The target was an excisionase from Hyphomicrobiales, or possibly one domain of it: MNTVQNDAVAYSVADAARVSGMGRSTVYNAISAGELKARKLGKRTVVLRTDLEEWLAGAPIYSAETKADCPANRAA

The starting design was an antibody Fv: VH: QVQLVQSGAEVKKPGSSVKVSCKASGGSFSNHAYGWVRQAPGQGLEWMGVINLVIDKTDYPQRFQGRVTITADESTATAYMELRSLRSDDTAVYYCARAIEGPRSGGALEYWGQGTLVTVSS VL: DIQMTQSPSSLSASVGDRVTITCRASDMIRNYLNWYQHKPGEAPKLLIYSASRLHTGVPSRFSGSGSGTDFTLTINNLQPEDFATYYCQQHINMKSSFGGGTKVEIK

In silico complex, binder last:
């Protein structure tokens, strides 16, 4: 697979999914939920590298304490 | 300066349709999501749906699925909400609003139109 | 469908009071919760987004906290202009919904 260079300034949604290791639908859902910033440039939807990195850095860090404190565990 | 200017008040008969316009100025129209919210007399705020122009997607809550259509015209920078098969309990003030920009902003509605009163009566 | 239960439905308070409004989601929404102020004859106004982020121009006497399913809006040192109805809104998955509102009235 010849892929988009990891030092690209911006990605398509498909390439953002590939370089982040996420599914395309996961990226679209994150955009529609306001978690991941995306932009419309002309007719294209793009995700800036810095916005993608910020989104990934904000993901919860898994641990036994983090899982025990997860609101879903308390709500259930 | 972001402004959302809505079309004027309407009086409609039951069974008819209404289409409310929301003209946006002061920014890039296609780089935003636009939500629609209504408030019936004596009631709280009710979500009606959204058009996300960044990704060209719409979404509607289940209760409005099939009755509401949200569209946009990029050439006039105008979003539209059409509600069909009107009933008397659709009498409300209808608002358009533009979602805030930024990561983890979560669809919060930052700029609001002035509201459009739609009265449905026999 | 995520239901938002807001309490109390109304409260009476005096200028200078500290008031607390709660909002509970029927399912996990992380911190994707927004707070609005609404006065009759005006459009709603965004106060707090992402549970705790103060929107530009909103006085610092407003604060938000919580995550997951339980959220709180606090107004410290209540002012005459703060008598209004307050709504929470969840925004996960484009299928947003509002709480029933809390009317803050002058005592």
């Amino acid at each position: 697979m010849n892929t988009v260079q990891n030092d690209a300034v911006a990605y398509s949604v498909a390439d953002a999914a590939r370089v982040s290791g996420m599914g395309r639908s996961t990226v679209y859902n994150a955009i529609s939920a306001g978690e991941l910033k995306a932009r419309k440039l002309g007719k294209r939807t793009v995700v800036l590298r810095t916005d993608l990195e910020e989104w990934l850095a904000g993901a919860p860090i898994y641990s036994a304490e983090t899982k025990a404190d997860c609101p879903a565990n308390r709500a259930a | 300066q972001v402004q959302l200017v809505q079309s004027g008040a309407e009086v409609k008969k039951p069974g008819s349709s209404v289409k409310v316009s929301c003209k946006a100025s002061g920014g890039s129209f296609s780089n935003h999501a636009y939500g629609w919210v209504r408030q019936a007399p004596g009631q709280g705020l009710e979500w009606m749906g959204v058009i996300n122009l960044v990704i060209d997607k719409t979404d509607y809550p289940q209760r409005f699925q099939g009755r509401v259509t949200i569209t946009a015209d990029e050439s006039t920078a105008t979003a539209y909400m059409e509600l069909r098969s009107l009933r008397s309990d659709d009498t409300a003030v209808y608002y358009c609003a533009r979602a805030i920009e930024g990561p983890r902003s979560g669809g919060a509605l930052e700029y609001w139109g002035q509201g459009t009163l739609v009265t449905v009566s026999s | 469908d995520i239901q938002m239960t807001q309490s109390p439905s109304s409260l009476s308070a005096s200028v200078g009071d500290r008031v607390t409004i709660t909002c509970r989601a029927s399912d996990m929404i992380r911190n994707y919760l927004n707070w609005y102020q609404h006065k009759p004859g005006e459009a709603p106004k965004l106060l707090i987004y992402s549970a705790s982020r103060l929107h530009t121009g909103v006085p610092s006497r407003f604060s938000g906290s919580g995550s997951g399913t339980d959220f709180t809006l606090t107004i410290n040192n209540l002012q005459p202009e703060d008598f209004a109805t307050y709504y929470c809104q969840q925004h996960i998955n484009m299928k947003s919904s509002f709480g029933g509102g809390t009317k803050v009235e002058i005592k």

All structures and outcomes described here were predicted by computation, and none was measured in an experiment.

The first mutant, H:N31G + L:R30Y, ranked lower than the starting design, which remained the template. (H: and L: mark the sequentially numbered heavy and light chains; target residues carry no prefix.) In CDR-H1, H:N31 had rested against K40 and hydrogen-bonded to its backbone, while L:R30 in CDR-L1 had formed a salt bridge with E35. The mutant could not be placed reliably on the target. Losing either the amide or the positive charge may have been responsible.

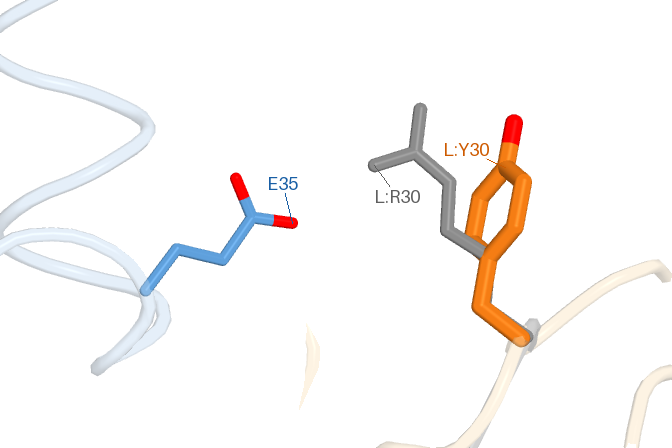
L:R30Y near E35, with the mutant laid onto the template's pose, the old side chain in gray, the new one in orange and the target in blue. Here and below, any dashes link polar atoms that lie close in one sampled model; the text follows the consensus of the predictions, so the two can differ.

H:R104G + H:S105T, in CDR-H3, left the ranking about the same and was not adopted. The backbone of H:R104 had hydrogen-bonded to those of G34 and E35, and the backbone of H:S105 to that of G34. Such bonds need no particular side chain, which might explain the tolerance, but the mutant's pose was too uncertain to show whether they survived.

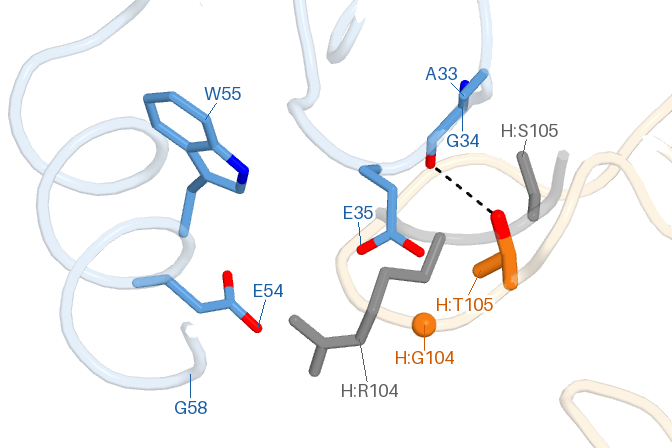
H:R104G + H:S105T with target residues G34, E35, W55 and G58.

With H:V54I + H:G102W, the modelled interaction got stronger, and this mutant became the template. In CDR-H2, the slightly larger isoleucine kept valine's packing against A38 and R39 and its backbone hydrogen bond to T45. In CDR-H3, tryptophan lay against K37 and E54, whereas glycine had only grazed G34 and K37. The pose shifted: L:M28 met C70, H:P103 left E54, and H:R104 lost its backbone bonds. Added packing may have outweighed these losses, though neither substitution was tested alone.

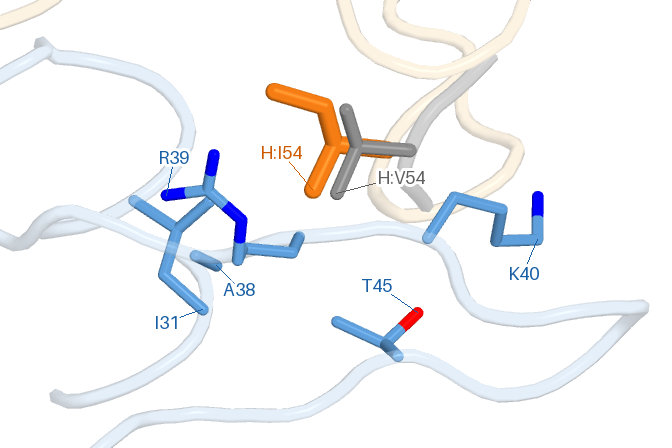
H:V54I beside A38, R39 and T45.

The predicted effect of H:G107N + L:R30K was positive, and both substitutions were carried forward. H:G107 in CDR-H3 had scarcely reached A33, whereas asparagine hydrogen-bonded to the backbone of S32. L:K30 kept only a faint contact with E35, giving up arginine's salt bridge and its packing against C70. As the pose moved again, H:R104 regained its backbone bond to G34 and H:W102 came away from K37. The new bonds to the target's main chain plausibly made up for the lost contacts.

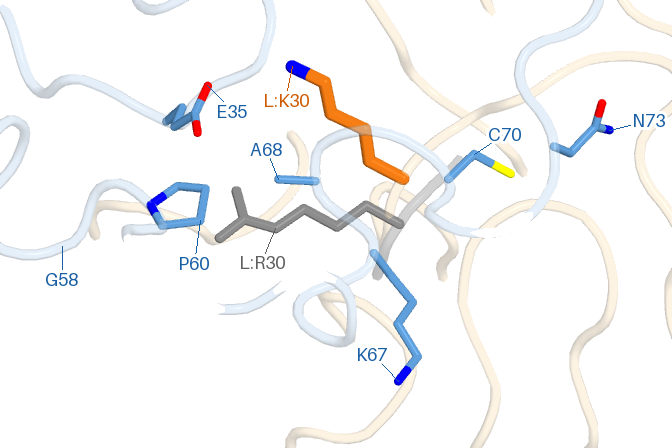
L:R30K with surrounding target residues, including E35 and C70.

H:E101N + L:N93E made no appreciable difference to the ranking, so the template was retained. In CDR-H3, H:N101 made the same backbone hydrogen bond to K37 as glutamate had. In CDR-L3, L:E93 stayed at the fringe of N29, S32 and A33, like the asparagine before it. Neither change of charge appeared to engage the target in this setting.

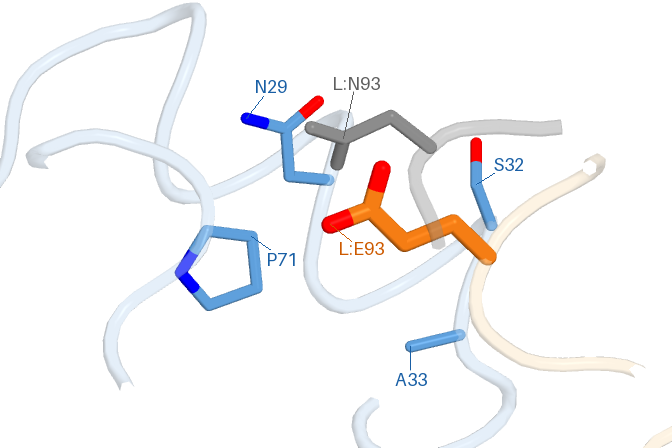
L:N93E near N29, S32 and A33.

The triple mutant H:W102G + H:S105T + L:N93E ranked higher and replaced the template. The tryptophan had by now retained only a marginal contact with G34, so its removal probably cost little. Where serine had merely brushed G34, H:T105 bonded to that residue's backbone through both its main chain and its hydroxyl. L:E93 settled against N29, and H:R104 recovered its backbone bond to E35, although H:S30 lost its packing with K40. Closer pairing with the G34–E35 loop was a likely explanation, but no single substitution could be credited.

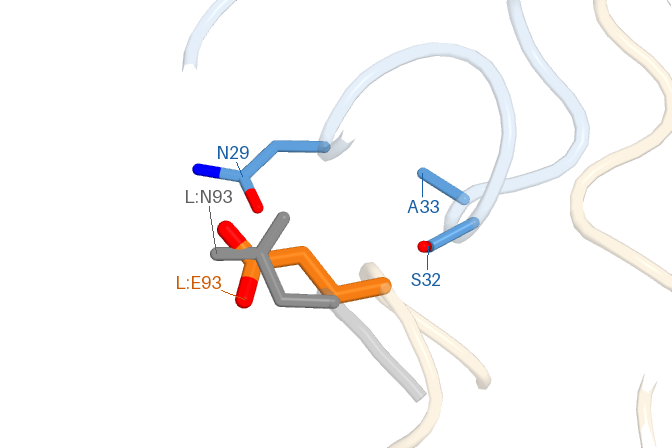
L:N93E alongside target residues N29, S32 and A33.

H:G106M weakened the modelled interaction and was discarded. At this CDR-H3 position, methionine made only the same glancing contacts with A33 and G34 as glycine, so the contacts did not explain the result. The loop may have needed glycine's conformational freedom.

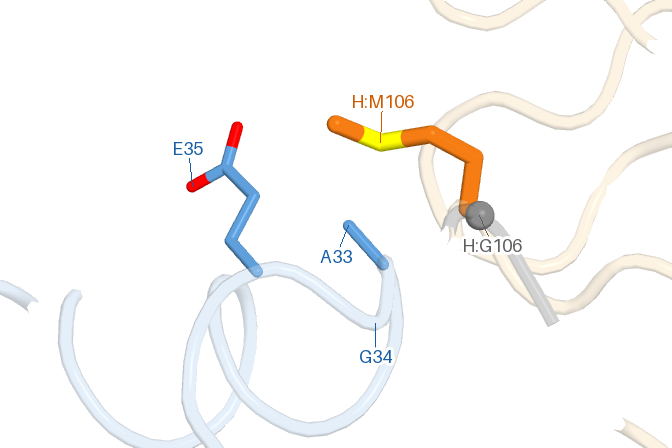
H:G106M next to A33, G34 and E35.

For H:N107L, the predicted effect was negative, and asparagine was kept. Leucine is similar in size but has no polar side-chain group, and the hydrogen bond to the S32 backbone gave way to slight contact with S32 and A33. Because this substitution came alone, it suggested that the amide's bond to the target helix mattered.

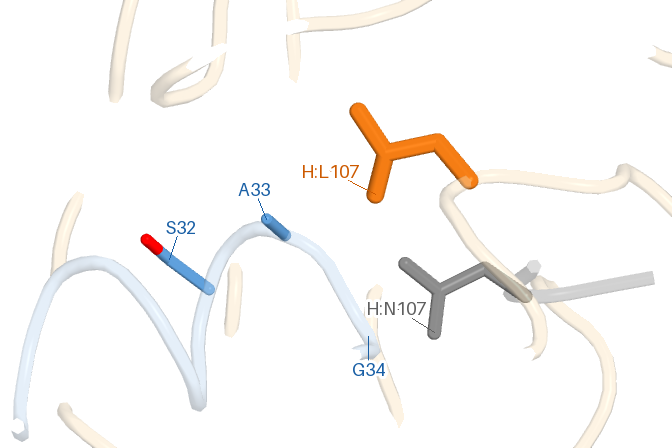
H:N107L beside S32, A33 and G34.

H:G106Q ranked lower than the template. Glutamine gained a hydrogen bond to E35, where glycine had only skirted A33 and G34, so the contacts alone would have suggested an improvement. With both a polar and a nonpolar replacement disfavored, the likeliest inference was that this position needed glycine's small size or flexibility.

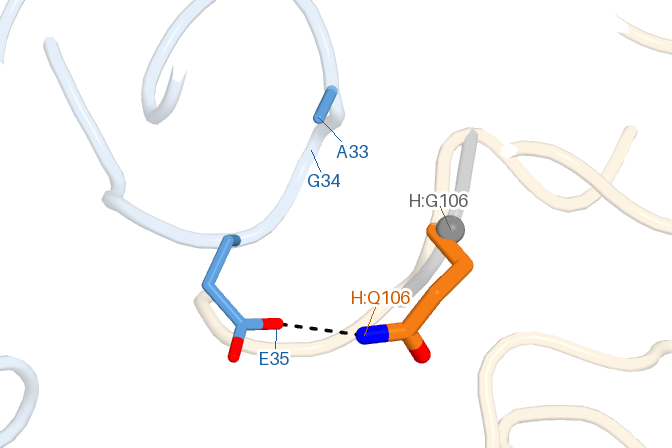
H:G106Q with A33, G34 and E35.

The modelled interaction got much weaker with H:D56Q + L:Y32N + L:I92L, and the mutant was set aside. Neutral glutamine could not maintain the salt bridge from H:D56 in CDR-H2 to K40, and the smaller L:N32 in CDR-L1 lost tyrosine's packing against E35. In CDR-L3, L:I92 had been marginally in touch with A33, while leucine found no consistent partner. A new salt bridge from framework residue H:E74 to K40 evidently did not compensate. The lost charge and aromatic ring were the likeliest causes.

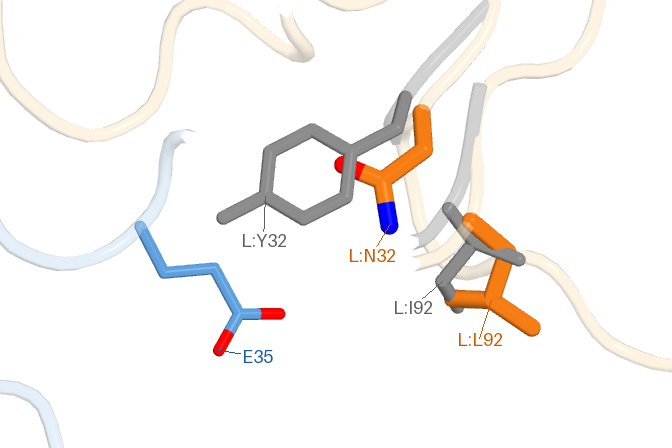
L:Y32N + L:I92L near E35, with the old binder laid onto the new pose.

H:N31K + H:E101P had a strongly negative predicted effect and was not retained. H:N31 had packed against K40 and bonded to its backbone, while H:E101 had lain just within reach of K37. No dependable pose emerged, leaving the cause uncertain. Lysine may have been repelled by K40, or proline may have distorted CDR-H3. Both mutants that replaced H:N31 had now ranked lower, although each carried another substitution.

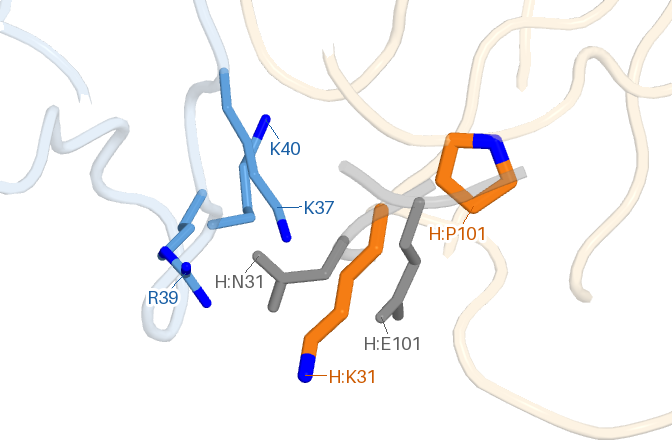
H:N31K + H:E101P with K37, R39 and K40.

The conservative pair H:R104K + L:K30R ranked lower, leaving the template unchanged. H:K104 preserved the backbone bonds to G34 and E35. L:K30 had formed a salt bridge with E35 in the current template, and arginine did likewise. With charges and contacts conserved, the structures offered no clear reason for the decline.

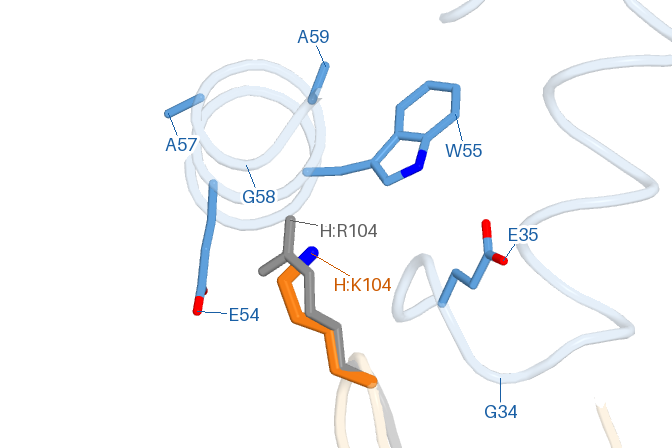
H:R104K among G34, E35, W55 and G58.

H:P103S + L:K30R also made the modelled interaction weaker and was dropped. Proline in CDR-H3 had leaned on K37, whereas serine only skimmed G34, E35, K37 and E54. The light-chain salt bridge to E35 persisted. Loss of proline's packing or rigidity could have contributed, but so could L:K30R, which this mutant shared with the preceding one.

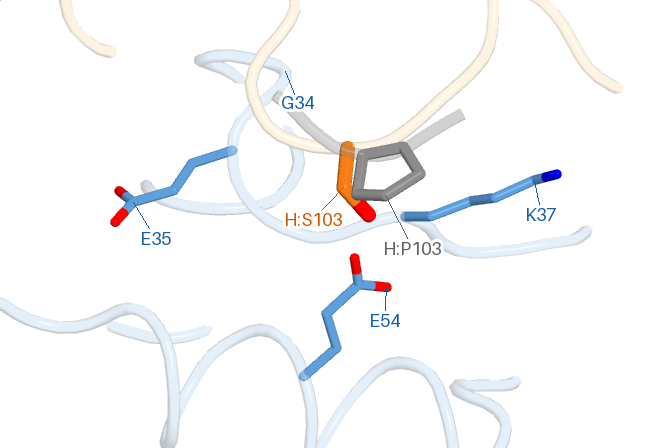
H:P103S near G34, E35, K37 and E54.

H:I55W + H:P103N ranked far lower and was rejected. In CDR-H2, tryptophan covered the same helical patch as isoleucine, comprising Y28, I31 and S32. H:N103 exchanged proline's packing against K37 for hydrogen bonds to the K37 and D51 backbones, and both bonded to and lay against E54. Elsewhere, H:E74 formed a salt bridge with K40, and H:R104 formed one with E35 while contacting W55. These gains did not account for the outcome. Tryptophan may have been too bulky, or the loop less well ordered without proline.

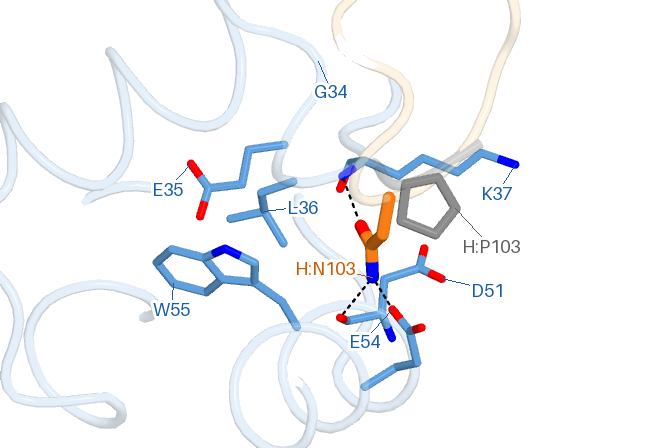
H:P103N with K37, D51, E54 and neighboring target residues.

For H:T105H + L:Y32F, the predicted effect was negative, and the template stood. Histidine kept the main-chain bond to G34 but lacked the additional bond made by threonine's hydroxyl. Phenylalanine rested against E35 as tyrosine had. Each substitution removed a hydroxyl near the target loop, and either could have mattered, although only the heavy-chain change visibly cost a contact.

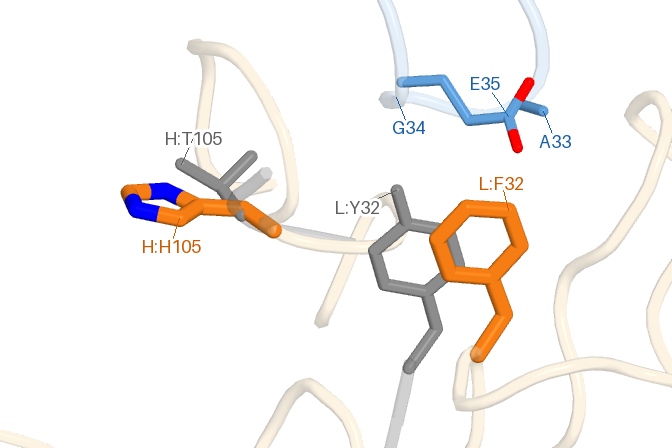
H:T105H + L:Y32F around A33, G34 and E35.

H:L53F + H:P103I greatly weakened the modelled interaction and was not carried forward. In CDR-H2, H:F53 retained leucine's backbone hydrogen bond to K40, while H:I103 packed against D51 and E54 instead of K37. The contacts gave little reason for so large a decline. Every replacement of H:P103 had accompanied a lower rank, consistent with proline shaping the loop, but none was isolated, and the bulkier phenylalanine could also have been responsible here.

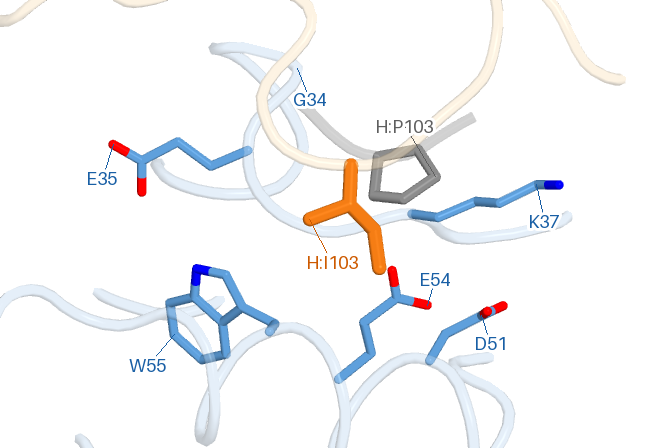
H:P103I beside K37, D51 and E54.

The single substitution H:R104F ranked higher and gave the next template. Phenylalanine preserved the backbone bonds to G34 and E35 and added packing against E35, W55 and G58. Meanwhile, L:M28 gained contact with C70 and H:P103 lost its packing with K37. The aromatic ring apparently suited the surface formed by the target's tryptophan and glycine better than the flexible, charged side chains of arginine or lysine.

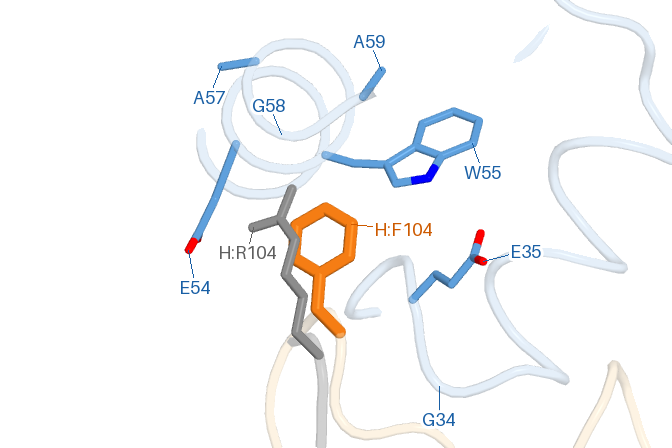
H:R104F among G34, E35, W55 and G58.

With H:E101N + L:H91M, the modelled interaction got stronger, and both substitutions were kept. H:E101 had no stable contact in this template, whereas asparagine lay against K37 and hydrogen-bonded to the A38 backbone. In CDR-L3, methionine lost histidine's slight contact with S32. H:N31 also lost its packing against K40, and H:T105 its side-chain bond to G34. The new asparagine contacts offered a plausible explanation, but H:E101N had earlier been neutral alongside L:N93E, so the altered template or L:H91M may have been important.

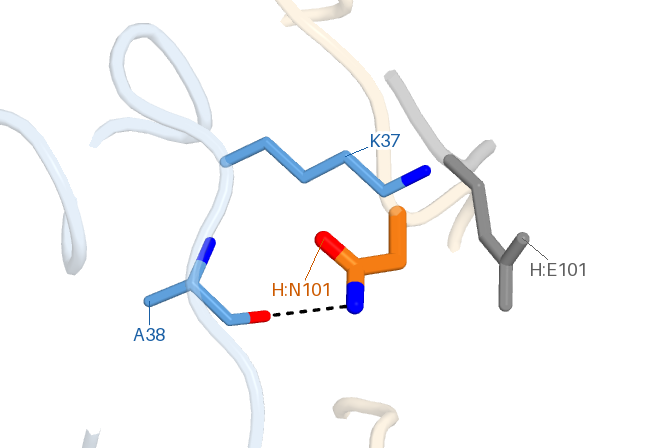
H:E101N beside K37 and A38.

This mutant was the best design overall, ranking far higher than the start, with a confidently predicted interface: VH: QVQLVQSGAEVKKPGSSVKVSCKASGGSFSNHAYGWVRQAPGQGLEWMGVINLIIDKTDYPQRFQGRVTITADESTATAYMELRSLRSDDTAVYYCARAINGPFTGNALEYWGQGTLVTVSS VL: DIQMTQSPSSLSASVGDRVTITCRASDMIKNYLNWYQHKPGEAPKLLIYSASRLHTGVPSRFSGSGSGTDFTLTINNLQPEDFATYYCQQMIEMKSSFGGGTKVEIK

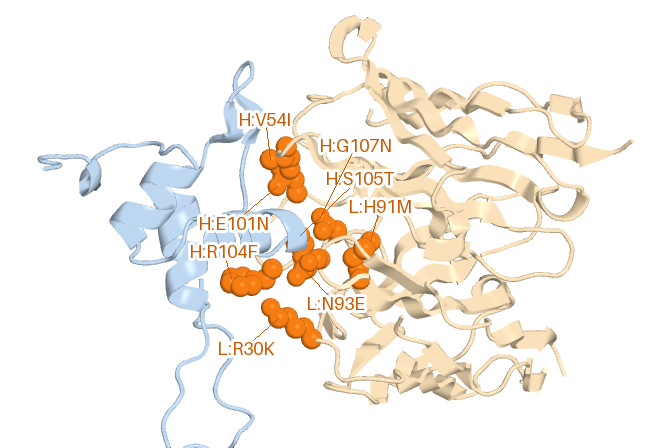
The whole final complex, with the target in pale blue, the binder in pale orange and side chains that differ from the start as orange spheres.

Taken together, the predictions favored a binder whose CDR-H3 paired with the target's exposed main chain. H:F104, H:T105 and H:G106 bonded backbone to backbone with the G34–E35 loop, flanked by the amides of H:N107 at S32 and H:N101 at A38. The clearest preferences, each supported by single substitutions, were an aromatic ring at H:104 against W55 and G58, glycine at H:106, and a hydrogen-bonding asparagine at H:107. Proline at H:103, threonine at H:105 and asparagine at H:101 were supported only by combined substitutions.

Around this loop, the favored design placed aliphatic side chains at H:54, against A38 and R39, and at H:55, against Y28, I31 and S32. It held K40 through H:N31, the backbone of H:L53 and the negative charge of H:D56, and met E35 with lysine at L:30 and tyrosine at L:32. H:K57, L:E93 and L:M94 added packing along the helix from Y28 to A33. The predictions disfavored long side chains at H:106 and leucine at H:107 and, less certainly, loss of H:P103, bulky aromatics at H:53 or H:55, and removal of the partners of K40 and E35. Extra hydrogen bonds did not raise the rank when they came at the expense of H:G106 or H:P103.